# Tuning a helical minibinder against a Salinimicrobium protein

The target was a nucleotidyltransferase substrate binding protein from Salinimicrobium, possibly a single domain of it.

Target sequence: MEQVRWKQRFNNLEKAFQKLKRGLDLFDFELYQEKRVDLRENLDTENEQFLMGELEQLDLEREGLIQRFEYTFELFLLTMKDYMKFTGEAPEEISGNSGILKKALSRGIIEDHDGWRKMLKSRNLTSHTYNEETADEITRDIIEIFFPLMQKLYITLEQQYFK

Starting binder, 79 residues: SRSEKLIPLFVSEVGFQRRRFEKIGRLARTASEIDDPDVRREALRGVREVAEELAEHAAASLGRYAPAILEAMREEAQQ

Predicted structure:
């Protein structure tokens, strides 16, 4: 028996969302920053290769969290689109990422359009080369703003899944 | 010396990982206090998965320090 398309998409979203949550449970931005400063303050020519390797591992942790965010955000958009098609929206009215968000707001699926728009903007930034300051800002926003919004939408979609 | 600089950084790394494990301990306590047994079971499964991931990261990170320190000490003994 084949499930409806938006529920199949939601199953993939569930996996991505849980992986993002694990990353956030592991990641402590204050500890990460403290460790990065500690390593940089101790950087010297005698241990340069080793300490630069340690700094790179810290950077990879942050980038891994951002990557989980990117994938999960894409799946939220696709799941919202598939859900709205299932509940009667014409495909041409939910075209493009901005169209998905606008219709989701009008349907009451999301309540904080500005927060979701910032999320889309941040996702677009991660598609390009960006500096450490931008990566840190995105990481802080994921922790403080984006994940709480994702969690609220996840609960809304989960409730519809079991109706 | 290299080893004298690396040893405090190894101790700092142990502290860094310890603080991350302490966070997971708090997650486990919160999960264990959930009244609904099905919800509690699912929450504890999630904590186990996070703990397993942290253990892998910690082992890899801490495992790089000891060889670097021993290599530095060996080089210093030859000088």
């Amino acid at each position: 028996m084949e499930q409806v398309r938006w529920k199949q998409r939601f199953n993939n979203l569930e996996k991505a969302f849980q992986k993002l949550k694990r990353g956030l449970d592991l990641f402590d931005f204050e500890l990460y920053q403290e460790k990065r400063v500690d390593l940089r303050e101790n950087l010297d020519t005698e241990n340069e290769q080793f300490l630069m390797g340690e700094l790179e591992q810290l950077d990879l942790e942050r980038e891994g969290l951002i990557q989980r965010f990117e994938y999960t955000f894409e799946l939220f958009l696709l799941t919202m689109k598939d859900y709205m098609k299932f509940t009667g929206e014409a495909p041409e009215e939910i075209s493009g990422n901005s169209g998905i968000l606008k219709k989701a707001l009008s349907r009451g699926i999301i309540e904080d359009h500005d927060g979701w728009r910032k999320m889309l903007k941040s996702r677009n930034l991660t598609s390009h080369t960006y500096n450490e300051e931008t990566a840190d800002e995105i990481t802080r926003d994921i922790i403080e703003i984006f994940f709480p919004l994702m969690q609220k939408l996840y609960i809304t979609l989960e409730q519809q899944y079991f109706k | 010396s290299r080893s004298e600089k690396l040893i405090p950084l190894f101790v700092s790394e142990v502290g860094f990982q310890r603080r991350r494990f302490e966070k997971i301990g708090r997650l486990a306590r919160t999960a264990s206090e959930i009244d609904d047994p099905d919800v509690r079971r699912e929450a504890l499964r999630g904590v186990r998965e996070v703990a397993e991931e942290l253990a892998e990261h910690a082992a890899a990170s801490l495992g790089r320090y000891a060889p670097a320190i021993l290599e530095a000490m060996r080089e210093e003994a030859q000088q």

All structures and binding effects described here were computed rather than measured.

The binder rested two helices against a mostly helical site. Along the first, Arg2 hydrogen-bonded to a target loop at Glu46 and Asn47, Leu6, Leu9 and Phe16 supplied packing, and Lys23 bonded to the target backbone. The second helix lay against target Arg22, Leu26 and Phe50. Salt bridges ran along both.

Each step below made replacements in the best binder so far, called the parent sequence.

## Step 1: Ser1His, Phe16Asp, His57Asp, Ser61Arg

Per the model, binding after these replacements fell far below that of the parent sequence. Binder Phe16 had packed against target Leu31 and Lys35, and His57 against target Leu26. Short, charged aspartates probably suited those partly nonpolar surfaces poorly, but no reliable pose emerged to show it.

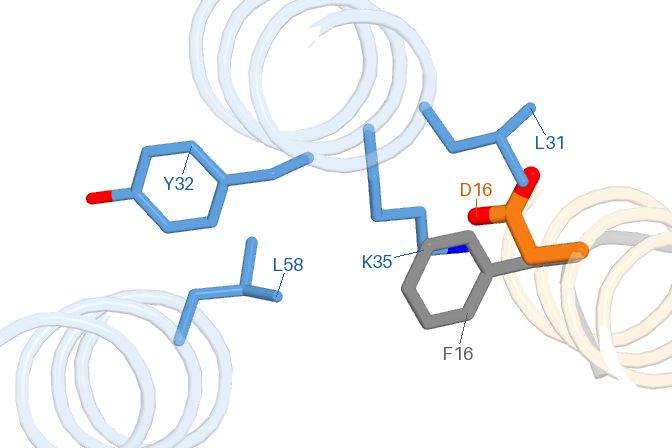
Phe16Asp, laid onto the parent's pose near target Leu31 and Lys35, with the old side chain gray, the new one orange and target residues blue. Throughout, dashed lines are the polar contacts of just the one model drawn; a bond that most other predictions lack is treated as absent in the text.

## Step 2: Arg2Phe, Leu27Phe, Leu54Asp, Ala68Ser

This combination was predicted to impair binding severely, and the binder could not be placed with confidence. Phenylalanine lacks the side-chain donors Arg2 had offered target Glu46 and Asn47, while Leu54Asp put a charge where leucine had met target Leu26. Either could have contributed.

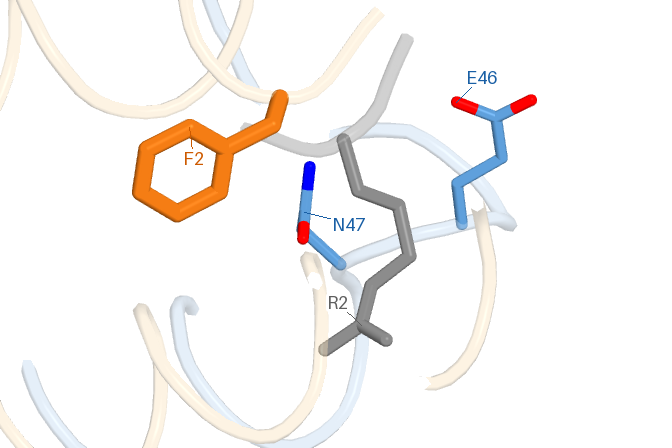
Arg2Phe, overlaid on the parent's pose beside target Glu46 and Asn47.

## Step 3: Leu6Asp, Leu9Arg, Phe16Gln, Arg20Leu

Owing to these replacements, the modelled complex weakened greatly, leaving its pose uncertain. Binder Leu6 and Leu9 had packed against target Phe50 and Leu51, respectively, and burying charges there would likely be costly. The variant also gave up the Phe16 ring and the arginine that had paired with target Glu61.

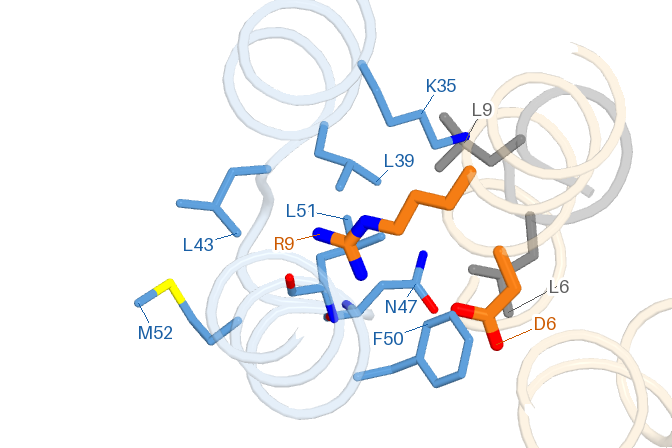
Leu9Arg and Leu6Asp, overlaid on the parent's pose near target Asn47, Phe50 and Leu51.

## Step 4: Glu42Arg, Gly46His, Glu49Gln

Judged against the parent sequence, this trio conferred improved predicted binding. Where glycine had made no stable contact, binder His46 packed against target Lys21 and Arg22 and hydrogen-bonded to Asp25. Gln49 traded a salt bridge with target Arg22 for packing, and position 42 stayed clear of the target.

Filling the vacancy at position 46 was a plausible source of the gain, though it was not tested alone. All three replacements entered the parent sequence.

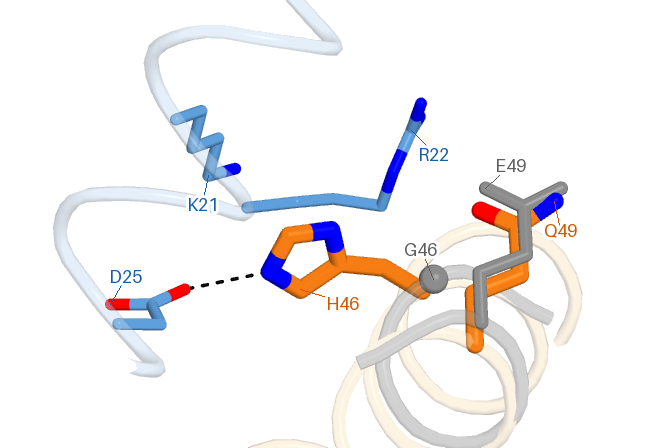
Gly46His and Glu49Gln beside target Lys21, Arg22 and Asp25.

## Step 5: Phe16Tyr, Arg45Lys, Tyr65Phe, Ala68Phe

Checked in silico, this set looked like a downgrade. Binder Tyr16 gained a hydrogen bond to target Asp38 but lost packing against Leu31. Phe65 no longer touched target Glu54, the bulkier Phe68 found no partner beyond target Phe50, and position 45 remained out of contact. The cost could not be assigned to one replacement.

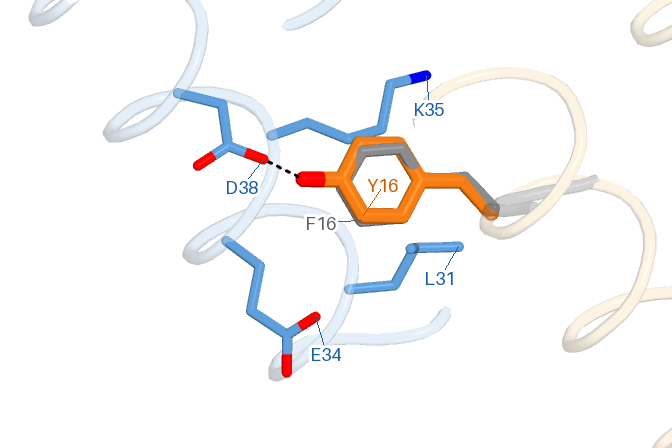
Phe16Tyr among target Leu31, Glu34, Lys35 and Asp38.

## Step 6: Leu6Gln, Phe16Met, Glu53Thr

In the computational screen, these replacements were predicted to weaken binding sharply. Binder Met16 lost contact with target Leu31, and Thr53 packed against target Leu26 without the former salt bridge to Arg22. Gln6 hydrogen-bonded to target Asn47, but Arg2 lost its bond to that residue. The new contacts apparently did not repay the losses.

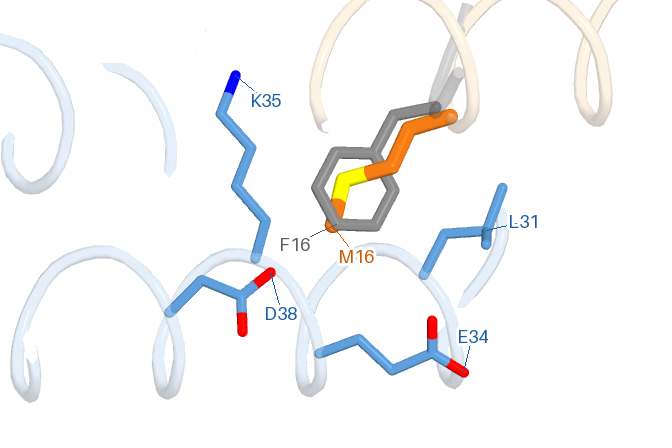
Phe16Met among target Leu31, Glu34, Lys35 and Asp38.

## Step 7: Phe16Leu, Arg19Gln, Leu27Asn, Arg64Ser

Modelled binding dropped steeply relative to the parent sequence, and no dependable pose was found. Binder Arg19 and Arg64 had formed salt bridges with target Glu34 and Glu54, which neutral side chains cannot reproduce. Packing by binder residues 16 and 27 may also have suffered.

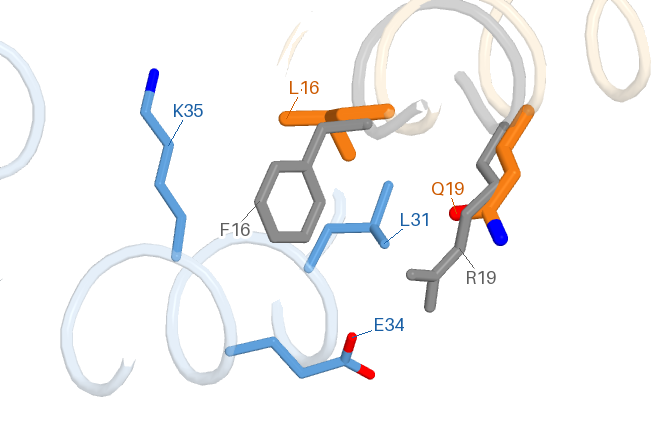
Phe16Leu and Arg19Gln, overlaid on the parent's pose near target Leu31, Glu34 and Lys35.

## Step 8: Lys5Pro, Lys23Glu, Glu53Ile

These three replacements badly impaired predicted binding. Binder Lys23 had hydrogen-bonded to the backbone of target Leu24, Asp25 and Phe27, whereas Glu23 held no lasting contact. Backbone carbonyls need a donor, which a carboxylate cannot supply. Pro5 and Ile53 also removed salt bridges to target Asp44 and Arg22.

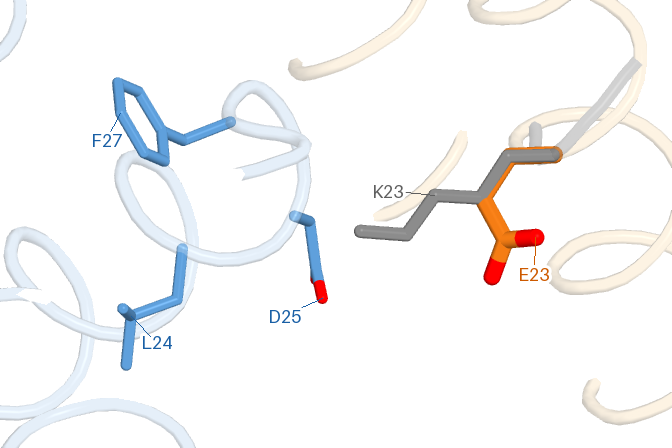
Lys23Glu beside target Leu24, Asp25 and Phe27.

## Step 9: Leu9Arg, Arg19Leu, Leu54Arg, Arg64Gln

With these replacements, the computed complex became much weaker and lacked a trustworthy pose. Arginines displaced leucines that had packed against target Asn42 and Leu26, while the arginines facing target Glu34 and Glu54 disappeared. Net charge was unchanged, suggesting that the placement of charges mattered.

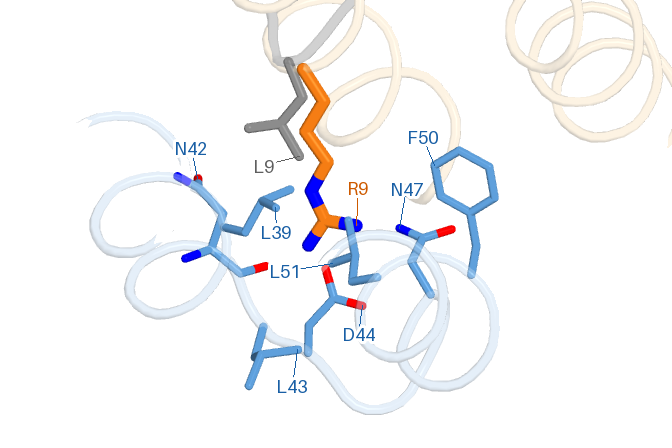
Leu9Arg, overlaid on the parent's pose near target Leu39, Asn42 and Leu51.

## Step 10: Leu6Phe, Leu9Val, Glu13Lys, Lys23His

Compared with the parent sequence, this set conferred greatly diminished predicted binding, with the pose unresolved. Glu13Lys reversed the charge facing target Lys35, and histidine may have been too short for the target backbone that Lys23 had reached. Resizing both leucines could also have disturbed packing.

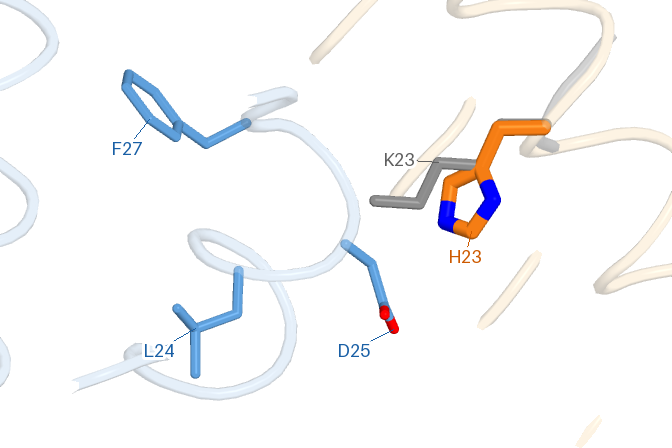
Lys23His, overlaid on the parent's pose beside target Leu24, Asp25 and Phe27.

## Step 11: Glu53Tyr, Ser61Lys, Arg64Met

In silico, this trio looked like a major downgrade. Binder Lys61 formed a salt bridge with target Glu54 and a hydrogen bond to Gln57, but sat near the like-charged target Lys35. Met64 only grazed the surface arginine had engaged, and Tyr53 lost the salt bridge to target Arg22.

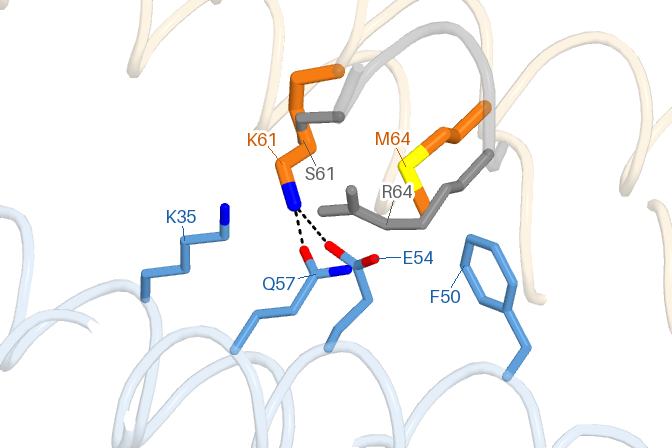
Ser61Lys and Arg64Met near target Lys35, Phe50, Glu54 and Gln57.

## Step 12: Ser12Lys, Phe16Tyr, Leu27Ile, Pro67Ser

The screen predicted that these replacements would strengthen binding. Binder Lys12 formed a salt bridge with target Asp38, which serine had only brushed. Tyr16 hydrogen-bonded to the same aspartate and, unlike in step 5, kept its packing against target Leu31. Ile27 still met target Asp25, and position 67 made no stable contact.

Engaging target Asp38 from two sides plausibly helped, although removing a helical proline might also have mattered. All four were carried into the parent sequence.

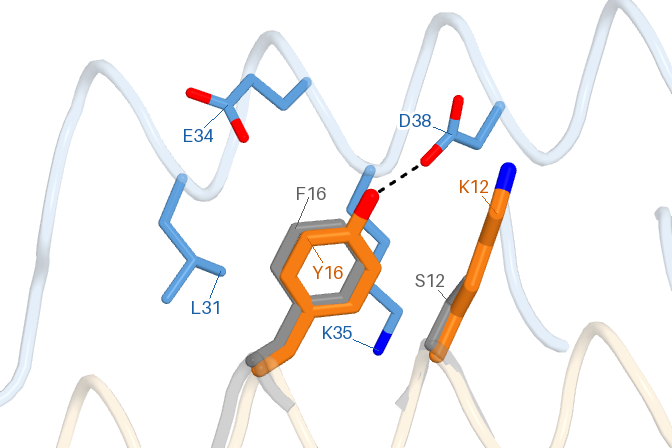
Phe16Tyr and Ser12Lys with target Leu31, Glu34, Lys35 and Asp38.

## Step 13: Leu6Phe, Arg20Gln, Ile27Met

Per the model, binding moved far downward from the new parent sequence. Binder Gln20 kept a hydrogen bond to the backbone of target Leu26 but lost arginine's packing against Leu31 and salt bridge to Glu61. Phe6 and Met27 retained their partners, yet Arg2 let go of target Asn47, perhaps crowded by the nearby ring.

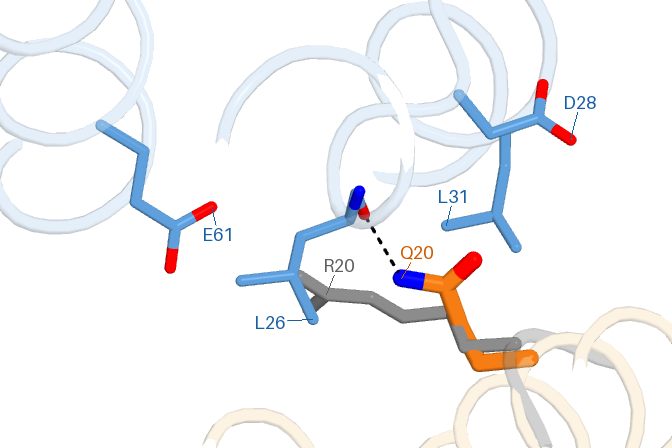
Arg20Gln near target Leu26, Leu31 and Glu61.

## Step 14: Arg2Tyr, Glu13Lys, Lys23Arg, Glu53Gln

This combination was expected to impair binding heavily. Binder Arg23 preserved lysine's backbone bonds, so the damage probably lay elsewhere. Tyr2 lost the hydrogen bonds to target Glu46 and Asn47, Lys13 faced target Lys35 with a like charge, and Gln53 scarcely reached target Arg22.

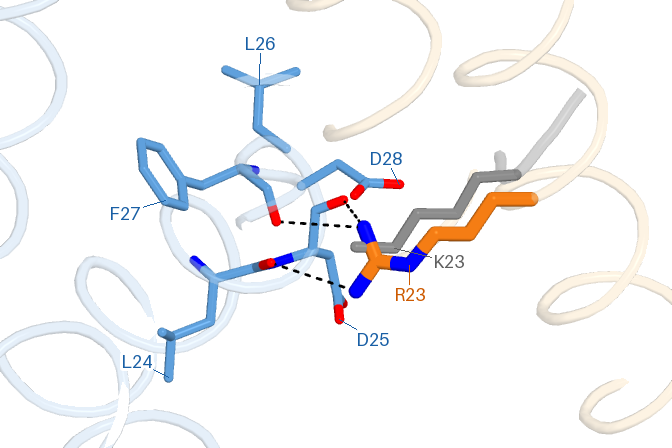
Lys23Arg beside target Leu24, Asp25 and Phe27.

## Step 15: Ser32Ala, His46Arg, Gln49Glu, Val50Asn

Owing to this set, the predicted complex weakened. Binder Arg46 lost histidine's bond to target Asp25 and brought positive charge close to target Lys21. Asn50 bonded to that aspartate instead but stopped packing against target Arg22, which Glu49 only skimmed. Position 32 stayed off the interface.

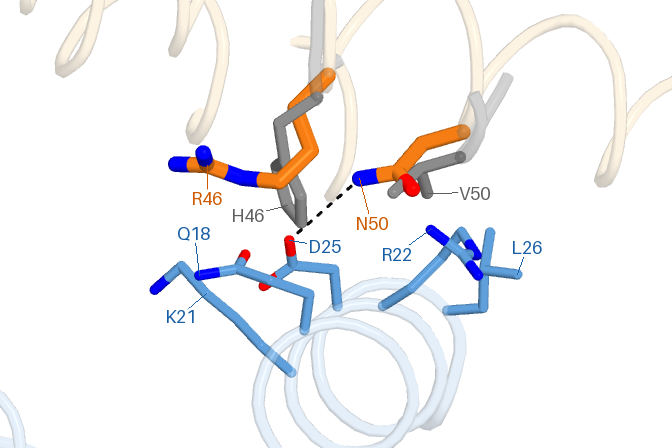
Val50Asn and His46Arg near target Lys21, Arg22, Asp25 and Leu26.

## Step 16: Ile24Val, Gln49Glu, Ala55Val, His57Gln

Judged against the parent sequence, these replacements conferred essentially no change in predicted binding. Binder Glu49 regained its salt bridge to target Arg22 as Glu53 lost its own, apparently an even trade. The other three positions had little or no contact before or after. The parent sequence was retained.

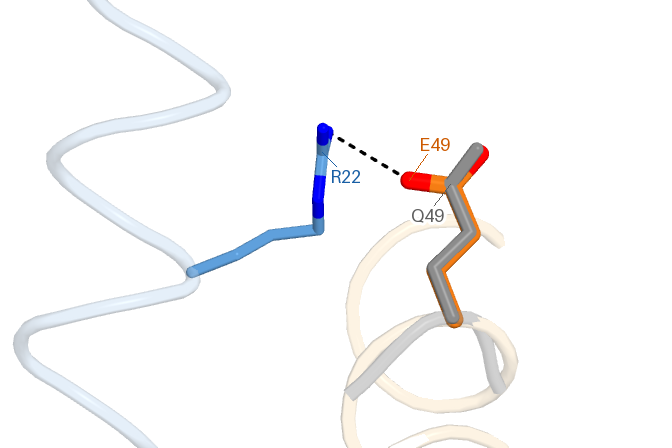
Gln49Glu beside target Arg22.

## Step 17: Lys12His, Val50Ile, Tyr65His, Ala68Arg

Checked computationally, this set looked like a large downgrade. Binder His12 reduced the salt bridge with target Asp38 to a hydrogen bond, and Tyr16 lost its bond there. His65 gave up packing against target Glu54. Ile50 kept valine's partners, while Arg68 added a hydrogen bond to target Asn47, which apparently could not compensate.

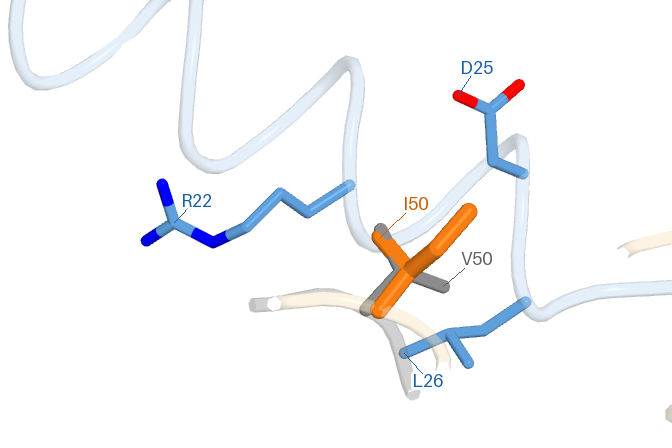
Val50Ile against target Arg22, Asp25 and Leu26.

## What the target wanted

The best design came from step 12 and included the replacements from step 4. It had a confidently modelled interface and far better predicted binding than the start.

Final binder: SRSEKLIPLFVKEVGYQRRRFEKIGRIARTASEIDDPDVRRRALRHVRQVAEELAEHAAASLGRYASAILEAMREEAQQ

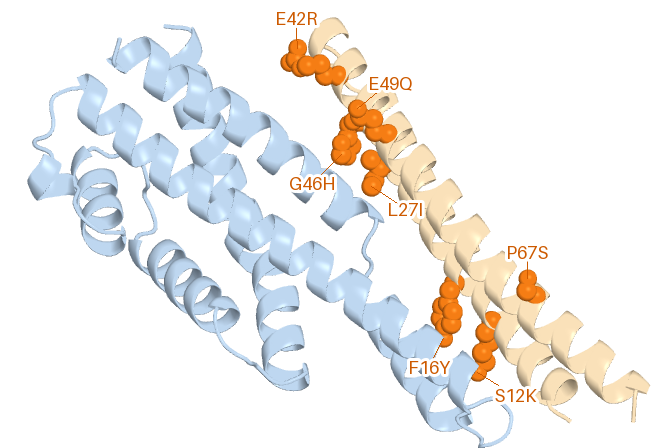
The final complex, with the target pale blue, the binder pale orange and side chains that differ from the start as orange spheres.

Because replacements came in groups, preferences at single positions remained inferences. On the binder's first helix, the predictions favored leucines at 6 and 9 for the patch around target Phe50 and Leu51. They favored an aromatic ring at 16, with Tyr16 and Lys12 jointly engaging target Asp38. Long, positive donors suited position 2, facing the target loop, and position 23, facing the backbone around target Asp25. Glu13, Arg19 and Arg20 complemented target Lys35, Glu34 and Glu61, respectively.

On the second helix, the predictions favored His46 beside target Asp25, nonpolar Val50 and Leu54 against target Leu26, and an acidic partner for target Arg22, usually Glu53. Arg64 paired with target Glu54, while Tyr65 and Ala68 covered target Phe50.

The predictions disfavored variants that put charges in place of packing leucines, brought positive side chains near target Lys21 or Lys35, or gave up established salt bridges and backbone hydrogen bonds without an equivalent substitute.